Fitting a nanobody to NADH-quinone oxidoreductase subunit C

A glutamate sits on a helix of NADH-quinone oxidoreductase subunit C from Planctomycetota, carrying a negative charge among largely hydrophobic neighbours. That mixed surface is the target for a 123-residue nanobody. All the structures and outcomes here are computed predictions, and none comes from an experiment.

The target sequence, possibly one domain of the protein, is: MPANYFVPLQQKFGDAVRVEEFRDNLRVIVTAEKIYAVLTTLKDQFGFNMLADLAGIDYLGYPDATDRFAVVYVLMNANTAERIFVKTYVNDPDPELPTVTNLWRGADWMEREVFDMFGITFPGHPDLRRILMPTEFTSFPLRKDYPLRGSGERHNFEKLTRAEG

The starting nanobody is: QVQLVESGGGLVQAGGSLRLSCAASGRTSSIDAMAWFRQAPGKEREFVAAVFWRGRTYYADSVKGRFTISRDNAKNTVFLQMNSLKPEDTAVYYCAAADRERGRGLSDGDGYWGQGTQVTVSS

Modelled complex:
């Protein structure tokens, strides 16, 4: 069942916003250039005050995929328990999305997780650093081309120079 | 303030299985993520698998489908079930942990590492 936010979002953002149904769930698909504005609208005008999850996807090798990566934001209205899934796509060579740490403080660690594992950057993040991968690692383990692109491959981040062990 | 102790390593024949354990003790309430890395002689340390506090798991492509990471939050223990082992899995396996509340991870040089456990897979 469509929620009261969908028609206003499409009226405001036009073709930048569409809906896809997957099984029994709706996903709001948003262009990368409008993602911050759409998320802000969902938070400020429709009460989605909680970021329940933020996850990356690498589509390399998927049949029919036209994009390399996606990020899915799972939002919740803590007062009504309503959930919404918002998805945006980003691509090589410099996959980036604006940080949402100014919208939800919980995004801090979640964006670092996605950065650490996929190499998607979040401009504006107060301290975008890797969590589990040592600084000398220049590759991203969840990119499907990780073993083929080890050290010496071009990537989206500065070259790491500190040795780990 | 966090100590990590690995166990479960050993010698196993190719095609066999091992289960590694890593127990965290001390001030463990803010550990967000735990991971396994490995280092073979003459090679750089490489990522194997991770589990984050929300339960999401990640695997290196070289082990996906053969290894399973899991976490017992009640005991602050992470496990690595290693099936269909190959000689190229031979390495010292290290447990690592990152502390979310301090905003620090392994990249800061202040992350928590275990001493490692040897896994040897004979052909």
């Amino acid at each position: 069942m469509p929620a009261n936010y969908f028609v206003p979002l499409q009226q405001k953002f036009g073709d930048a916003v569409r809906v896809e149904e997957f099984r029994d769930n709706l996903r709001v698909i948003v262009t990368a250039e409008k993602i911050y504005a759409v998320l802000t609208t969902l938070k400020d005008q429709f009460g989605f005050n909680m970021l329940a999850d933020l996850a990356g996807i690498d589509y390399l090798g998927y049949p029919d995929a036209t994009d390399r990566f996606a990020v899915v934001y799972v939002l919740m209205n803590a007062n009504t328990a309503e959930r919404i899934f918002v998805k945006t796509y980003v691509n090589d060579p410099d996959p980036e999305l604006p940080t949402v740490t100014n919208l939800w403080r919980g995004a801090d660690w979640m964006e670092r997780e996605v950065f650490d594992m996929f190499g998607i950057t979040f401009p504006g993040h107060p301290d975008l650093r890797r969590i589990l991968m040592p600084t000398e690692f220049t590759s991203f383990p969840l990119r499907k081309d990780y073993p083929l692109r080890g050290s010496g491959e071009r990537h989206n981040f500065e070259k790491l120079t500190r040795a780990e062990g | 303030q966090v100590q990590l102790v690995e166990s479960g390593g050993g010698l196993v024949q190719a095609g066999g299985s091992l289960r590694l354990s890593c127990a965290a003790s001390g001030r463990t309430s803010s550990i967000d993520a735990m991971a396994w890395f490995r280092q073979a002689p003459g090679k750089e340390r490489e990522f194997v698998a991770a589990v984050f506090w929300r339960g999401r798991t990640y695997y290196a492509d070289s082990v996906k489908g053969r290894f399973t990471i899991s976490r017992d939050n009640a005991k602050n223990t992470v496990f690595l079930q290693m099936n269909s082992l190959k000689p190229e899995d031979t390495a010292v396996y290290y447990c690592a942990a990152a502390d979310r509340e301090r905003g620090r991870g392994l990249s800061d040089g202040d992350g928590y590492w275990g001493q490692g456990t040897q896994v040897t897979v004979s052909s």

Numbering runs sequentially along each chain, without an antibody scheme. In the starting model, the binder's CDR2 loop meets that glutamate, Glu113, while CDR1 lies against target Trp109 and Leu132, and CDR3 follows the target loop around Arg129. Each step mutates the parent sequence, meaning the best binder so far.

With Arg56 to Thr, Gly103 to Pro and Asp108 to Asn, does the binder become less sticky? Yes, it is predicted to be less sticky, and the parent sequence stays. Arg56 forms salt bridges with target Asp53 and Glu113, Asp108 pairs with target Arg129, and the Gly103 backbone hydrogen-bonds to target Arg112 and Arg129. The variant cannot be placed reliably. Lost charge pairs and a stiffer backbone could both contribute.

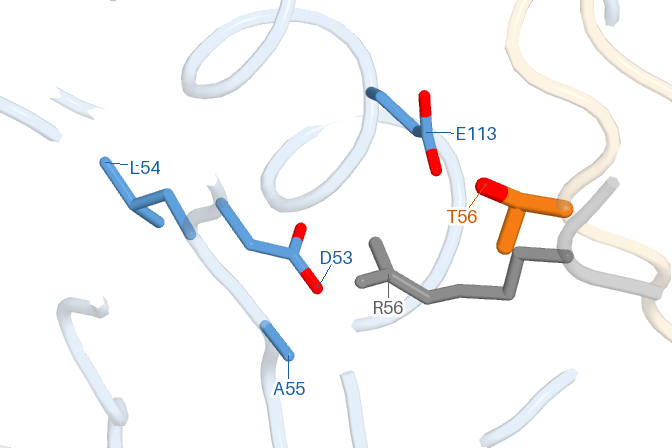
Arg56 to Thr, with the old side chain gray, the new one orange, and target Asp53, Leu54, Ala55 and Glu113 blue. In every panel, a dashed line is a polar contact in that particular model; the text goes by what most predictions agree on, which may be fewer bonds.

Does combining Arg54 to Leu, Arg56 to Ser and Arg100 to Val raise, lower or preserve binding? It lowers predicted binding sharply. Both CDR2 arginines pair with target Asp53 and Glu113, while Arg100 rests on target Trp109. No dependable complex emerges, plausibly because the acidic patch loses its positive partners, though the mutations cannot be judged separately.

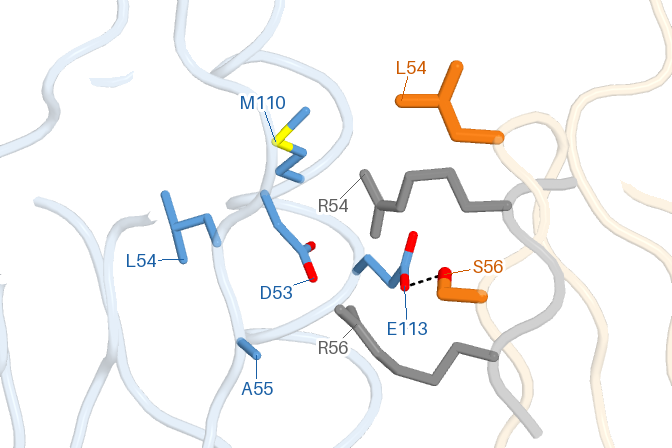
Arg56 to Ser and Arg54 to Leu, near target Asp53, Met110 and Glu113.

If Phe52 to Leu, Ala98 to Ser and Ser107 to Gly went in, would the complex be more or less stable? Less stable, the prediction says, with no settled orientation. Phe52 lies against target Glu113, Ile131 and Leu132, Ala98 touches target Ile131, and Ser107 hydrogen-bonds to the target's Arg130 backbone. Removing the ring and adding a hydroxyl may weaken the hydrophobic fit.

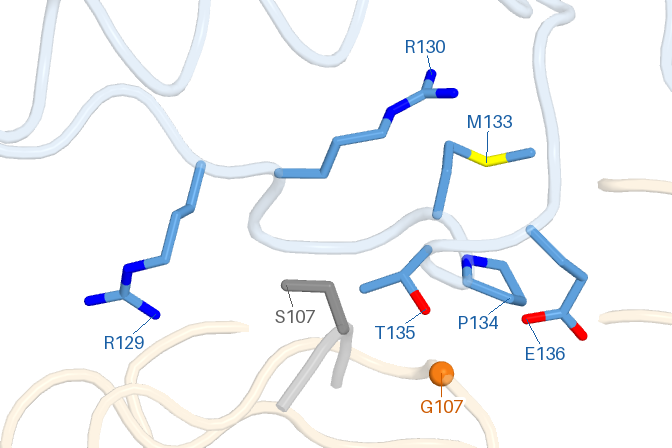
Ser107 to Gly, beside target Arg129, Arg130 and Met133 through Glu136.

Would a variant with Tyr58 to Asp and Tyr59 to Val outcompete the parent sequence? No, it is expected to lose badly. Tyr58 hydrogen-bonds to target Glu113 and contacts target Met117 and Leu142, the last of which Tyr59 only grazes. The new geometry is uncertain, but an aspartate near the target's glutamate could bring charge repulsion.

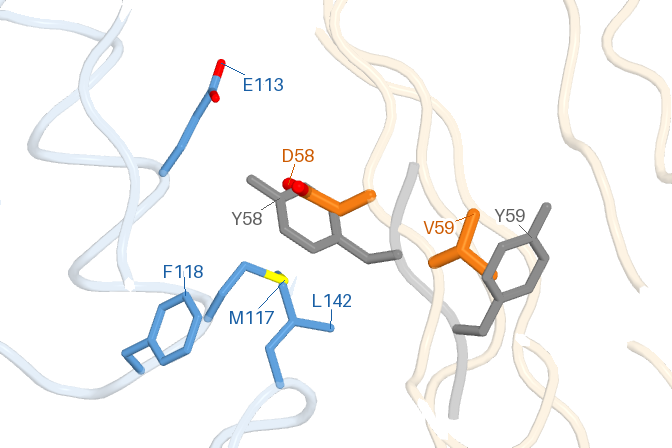
Tyr58 to Asp and Tyr59 to Val, with target Glu113, Met117, Phe118 and Leu142.

Do Ala33 to Phe and Ala50 to Leu make the binder less sticky? Yes, far less sticky by prediction. Ala33 sits against target Leu132, and Ala50 just reaches it. The variant finds no convincing fit, which suggests that larger side chains take up room the target's leucine needs.

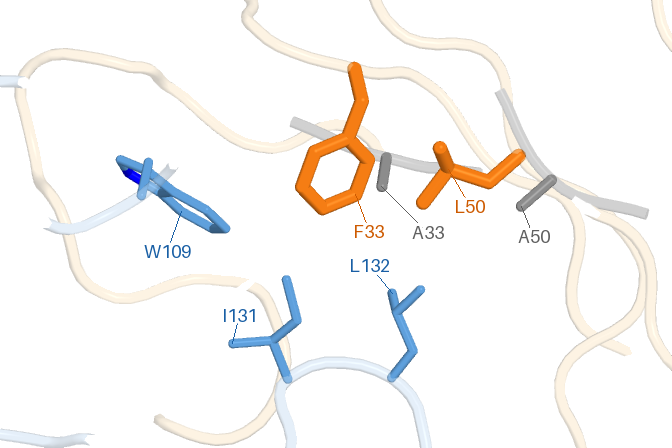
Ala33 to Phe and Ala50 to Leu, with target Trp109, Ile131 and Leu132.

Is binding raised, lowered or preserved by Phe52 to Pro, Arg104 to Pro and Ser107 to Ala? Computed binding is greatly lowered, and the binder's placement becomes unclear. Position 52 loses the ring that covers target Ile131 and Leu132, and position 107 loses its hydrogen-bonding hydroxyl. Arg104 only brushes the target, so the ring is a likelier cause, though this step does not isolate it.

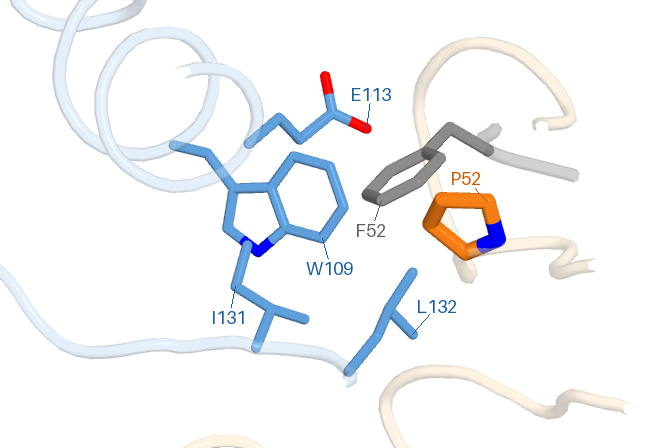
Phe52 to Pro, with target Trp109, Glu113, Ile131 and Leu132.

Would Gly105 to Ser alone make the complex more or less stable? It is modelled as about equally stable, so the mutation is not kept. The glycine skims target Ile131, and the serine makes no lasting contact. Little appears to be lost or gained.

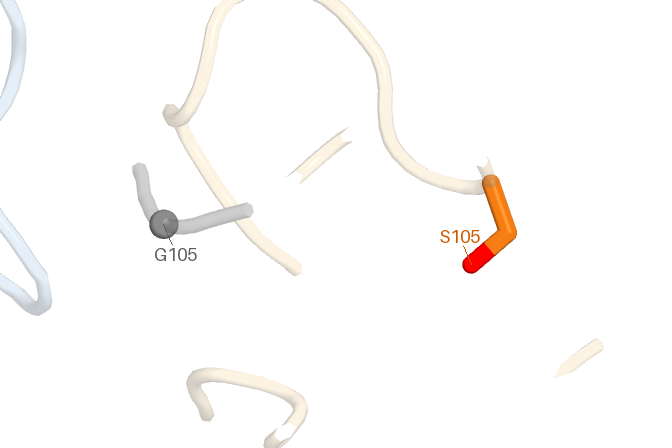
Gly105 to Ser, with the old binder laid onto the new pose and no target residue close enough to draw.

Could Ala33 to Lys, Leu106 to Met and Ser107 to Gly together outcompete the parent sequence? No, the variant is predicted to lose by a wide margin. Ala33 and Leu106 both touch target Leu132, and Ser107 holds the target's Arg130 backbone. There is no trustworthy new structure, but a long, charged lysine seems poorly suited to the space beside that leucine.

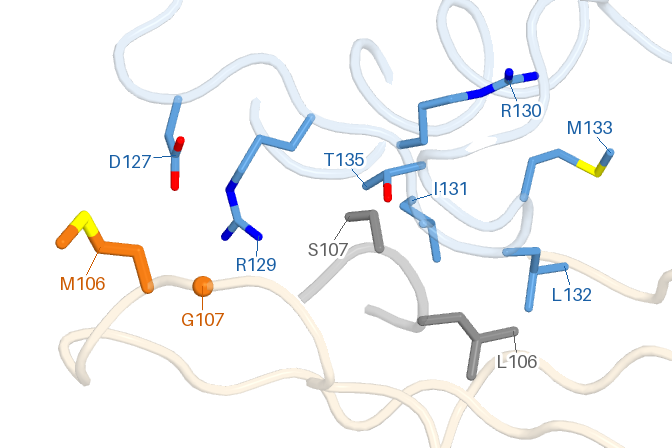
Ser107 to Gly and Leu106 to Met, laid onto the earlier pose beside target Arg129 through Met133.

With Tyr59 to Glu, Arg102 to Lys and Arg104 to Pro, is the binder less sticky? No, it is predicted to be stickier, and this becomes the parent sequence. Pro104 rests against target Arg129, which the arginine only brushed. Position 59 still grazes target Leu142, and position 102 still has no steady partner.

The binder also shifts: Ala98 gains contact with target Leu132, while Leu106 and Ser107 lose their hydrogen bonds to the target backbone. Proline may help by shaping CDR3 or by removing a positive charge near target arginines, but the gain belongs to the mutations as a set.

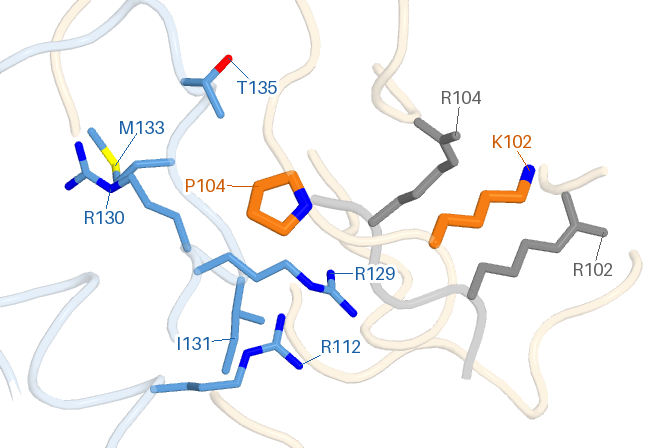
Arg104 to Pro and Arg102 to Lys near target Arg112, Arg129 and Arg130, with the old binder laid onto the new pose.

Do Tyr58 to Pro and Ser107 to Arg raise, lower or preserve binding? They raise predicted binding, and both are carried forward. Pro58 keeps contact with target Leu142 but gives up the tyrosine's hydrogen bond to target Glu113 and its wider packing. Arg107 lightly touches target Thr135 and Glu136, where its charge might help. The contacts do not really explain this gain.

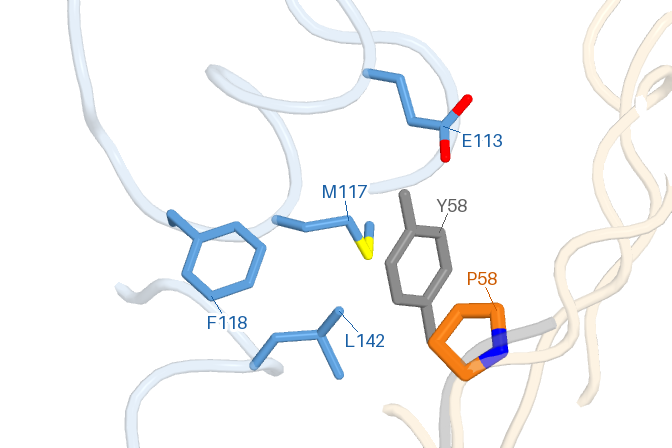
Tyr58 to Pro, with target Glu113, Met117, Phe118 and Leu142.

If Ala35 to Glu and Pro104 to Glu went in, would the complex gain or lose stability? It is predicted to become much less stable, with no clear binding arrangement. Ala35 contacts target Leu132, where a larger, charged group would probably be costly to bury. Pro104 now only skims target Arg129 and Thr135, but replacing it could alter the loop's shape.

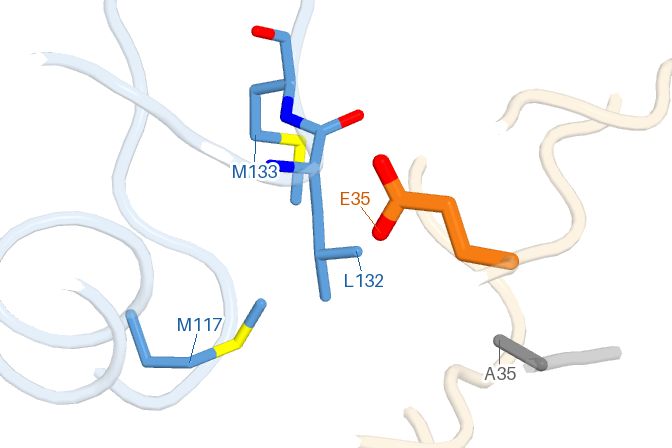
Ala35 to Glu, with target Met117, Leu132 and Met133.

Would the Pro104 to Trp variant outcompete the parent sequence? No, it is expected to fall far behind. Tryptophan grazes target Arg129 much as proline does and loses only a faint touch on target Thr135. That hardly explains so large a drop, hinting that proline matters through the backbone shape it imposes.

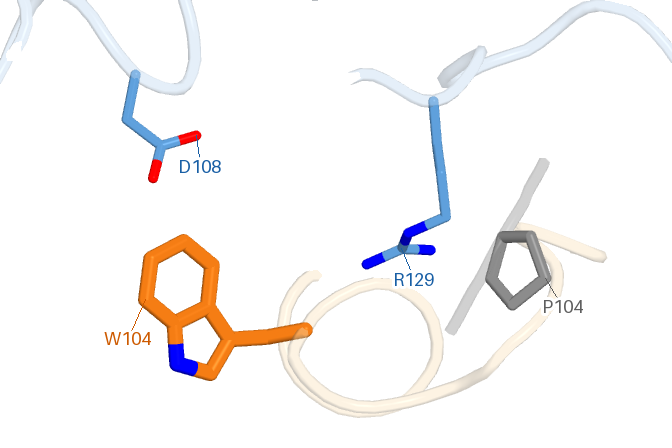
Pro104 to Trp near target Asp108 and Arg129, with the old binder laid onto the new pose.

Does the binder lose stickiness with Pro104 to Trp, Gly105 to Leu and Leu106 to Trp? Yes, a great deal in the prediction. The original residues lie lightly along the target loop from Arg129 to Thr135, and their bulky replacements yield no reliable fit. Trp104 is already unfavorable alone, so the effect of the other two is unclear.

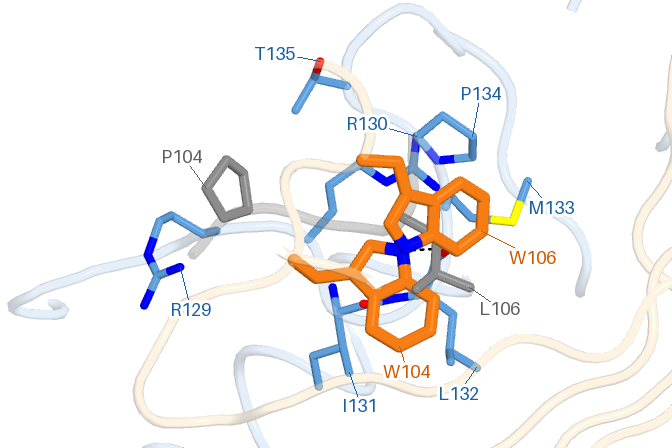
Pro104 to Trp and Leu106 to Trp, along target Arg129 through Thr135.

What do Arg54 to Thr and Pro104 to Asp do to binding: raise, lower or preserve it? They lower modelled binding steeply. In this parent sequence Arg54 leans on target Met110, whereas threonine just reaches target Glu113. Asp104 has no steady partner, and new contact between binder Pro58 and target Met117 apparently cannot compensate. Either mutation could be responsible.

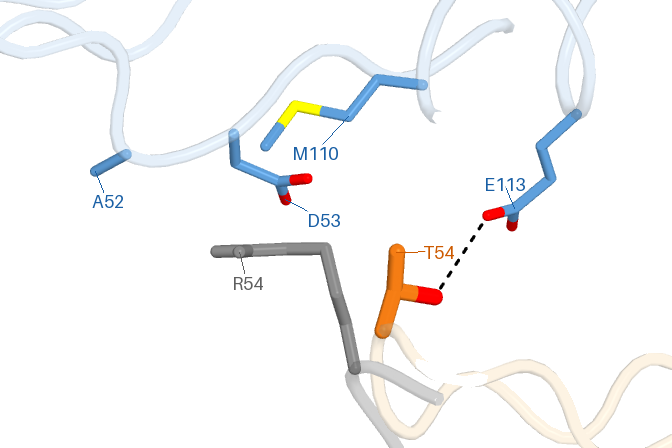
Arg54 to Thr, with target Ala52, Asp53, Met110 and Glu113.

If Gly105 to Ser went into the current parent sequence, would the complex be more or less stable? More stable, by prediction, and the mutation is kept. Glycine skims target Arg130, Ile131 and Met133, while serine skims target Glu136. Elsewhere, binder Leu106 gains packing against target Phe137, and binder Trp113 against target Pro134. The benefit may therefore be indirect, and since this mutation was neutral earlier, it seems to depend on the surrounding sequence.

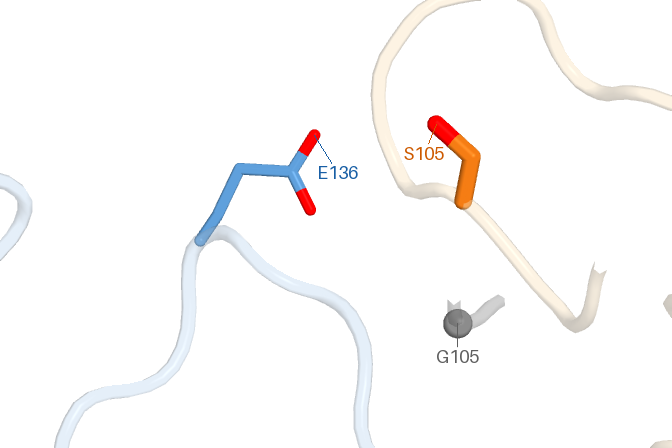
Gly105 to Ser near target Glu136, with the old binder laid onto the new pose.

Would Leu106 to Ile let the binder outcompete its parent sequence? Plausibly not: they are evenly matched in the prediction, so leucine stays. Both side chains rest on target Pro134 and Phe137, and isoleucine trades packing against target Glu136 for a backbone hydrogen bond to it. This patch seems to accept either hydrophobic shape.

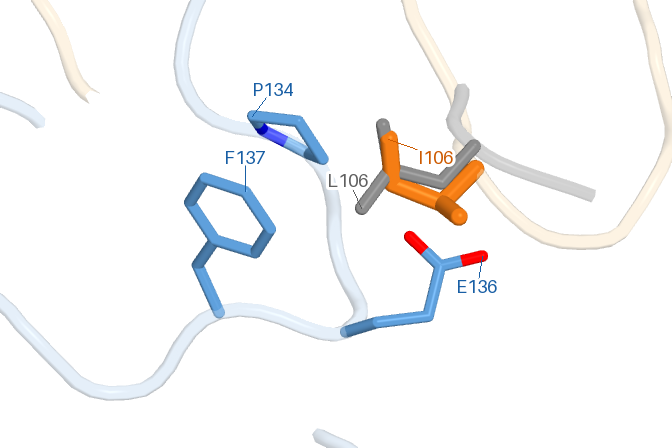
Leu106 to Ile, with target Pro134, Glu136 and Phe137.

Is a binder with Arg54 to Asn and Ser105 to Asn less sticky? Yes, it is computed to be less sticky. Here Arg54 forms a salt bridge with target Asp53 and lies on target Met110. Asn54 instead hydrogen-bonds to target Glu113, while Asn105 has no steady contact. Binder Trp53 gains packing against target Trp109, but that may not repay the lost charge and reach.

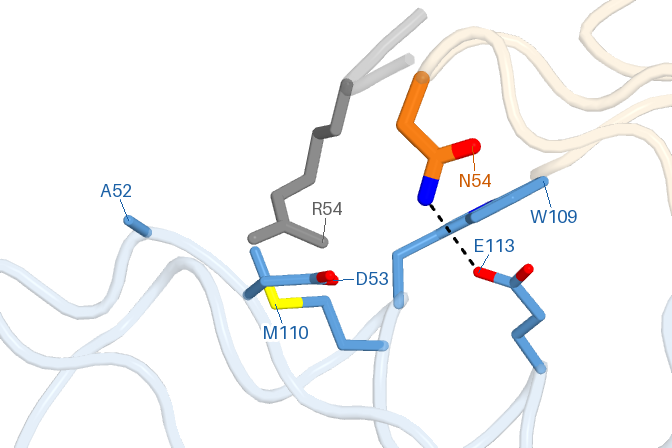
Arg54 to Asn, with target Asp53, Trp109, Met110 and Glu113.

Does Ala35 to Trp raise, lower or preserve binding? It lowers predicted binding drastically, leaving no credible arrangement of the complex. Alanine's methyl group already touches target Leu132, so there is probably no room for an indole ring.

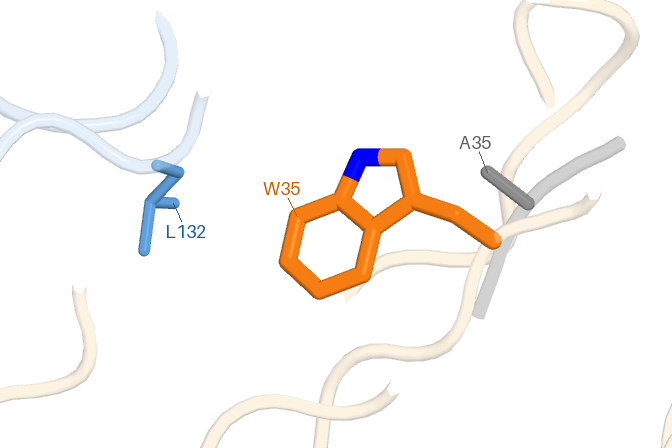
Ala35 to Trp, beside target Leu132.

The best design carries Tyr58 to Pro, Tyr59 to Glu, Arg102 to Lys, Arg104 to Pro, Gly105 to Ser and Ser107 to Arg. It is predicted to bind far better than the start, with a confidently modelled interface.

Its sequence is: QVQLVESGGGLVQAGGSLRLSCAASGRTSSIDAMAWFRQAPGKEREFVAAVFWRGRTPEADSVKGRFTISRDNAKNTVFLQMNSLKPEDTAVYYCAAADREKGPSLRDGDGYWGQGTQVTVSS

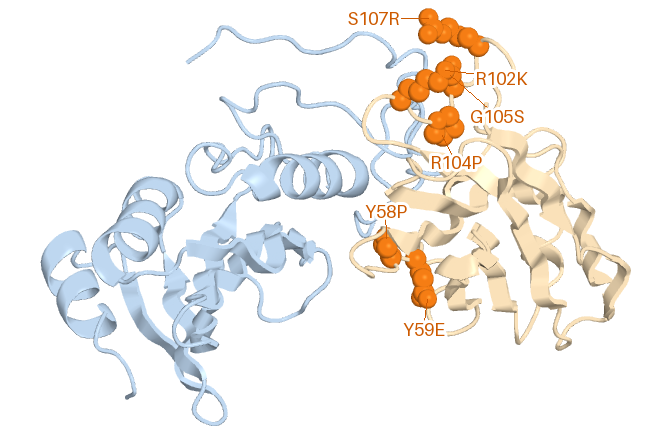
The final complex, with the target pale blue, the binder pale orange and the mutated side chains as orange spheres.

The predictions favor a close hydrophobic fit around target Leu132, with small alanines at binder positions 33, 35 and 98 and an aromatic Phe52. Only position 35 is tested alone. Binder Phe37, Phe47 and Trp113, never mutated, extend that surface over target Met133 and Pro134. At target Asp53 and Glu113, the predictions favor long, positive side chains, since every variant lacking binder Arg54 or Arg56 fares worse. Binder position 58 can do without its aromatic ring.

In CDR3, they favor Pro104, Ser105 once the other retained mutations are present, and leucine or isoleucine at 106 against target Pro134 and Phe137. They argue against bulk or charge beside target Leu132, an acid facing target Glu113, and exchanging the binder's Pro104 for a bulky or acidic residue.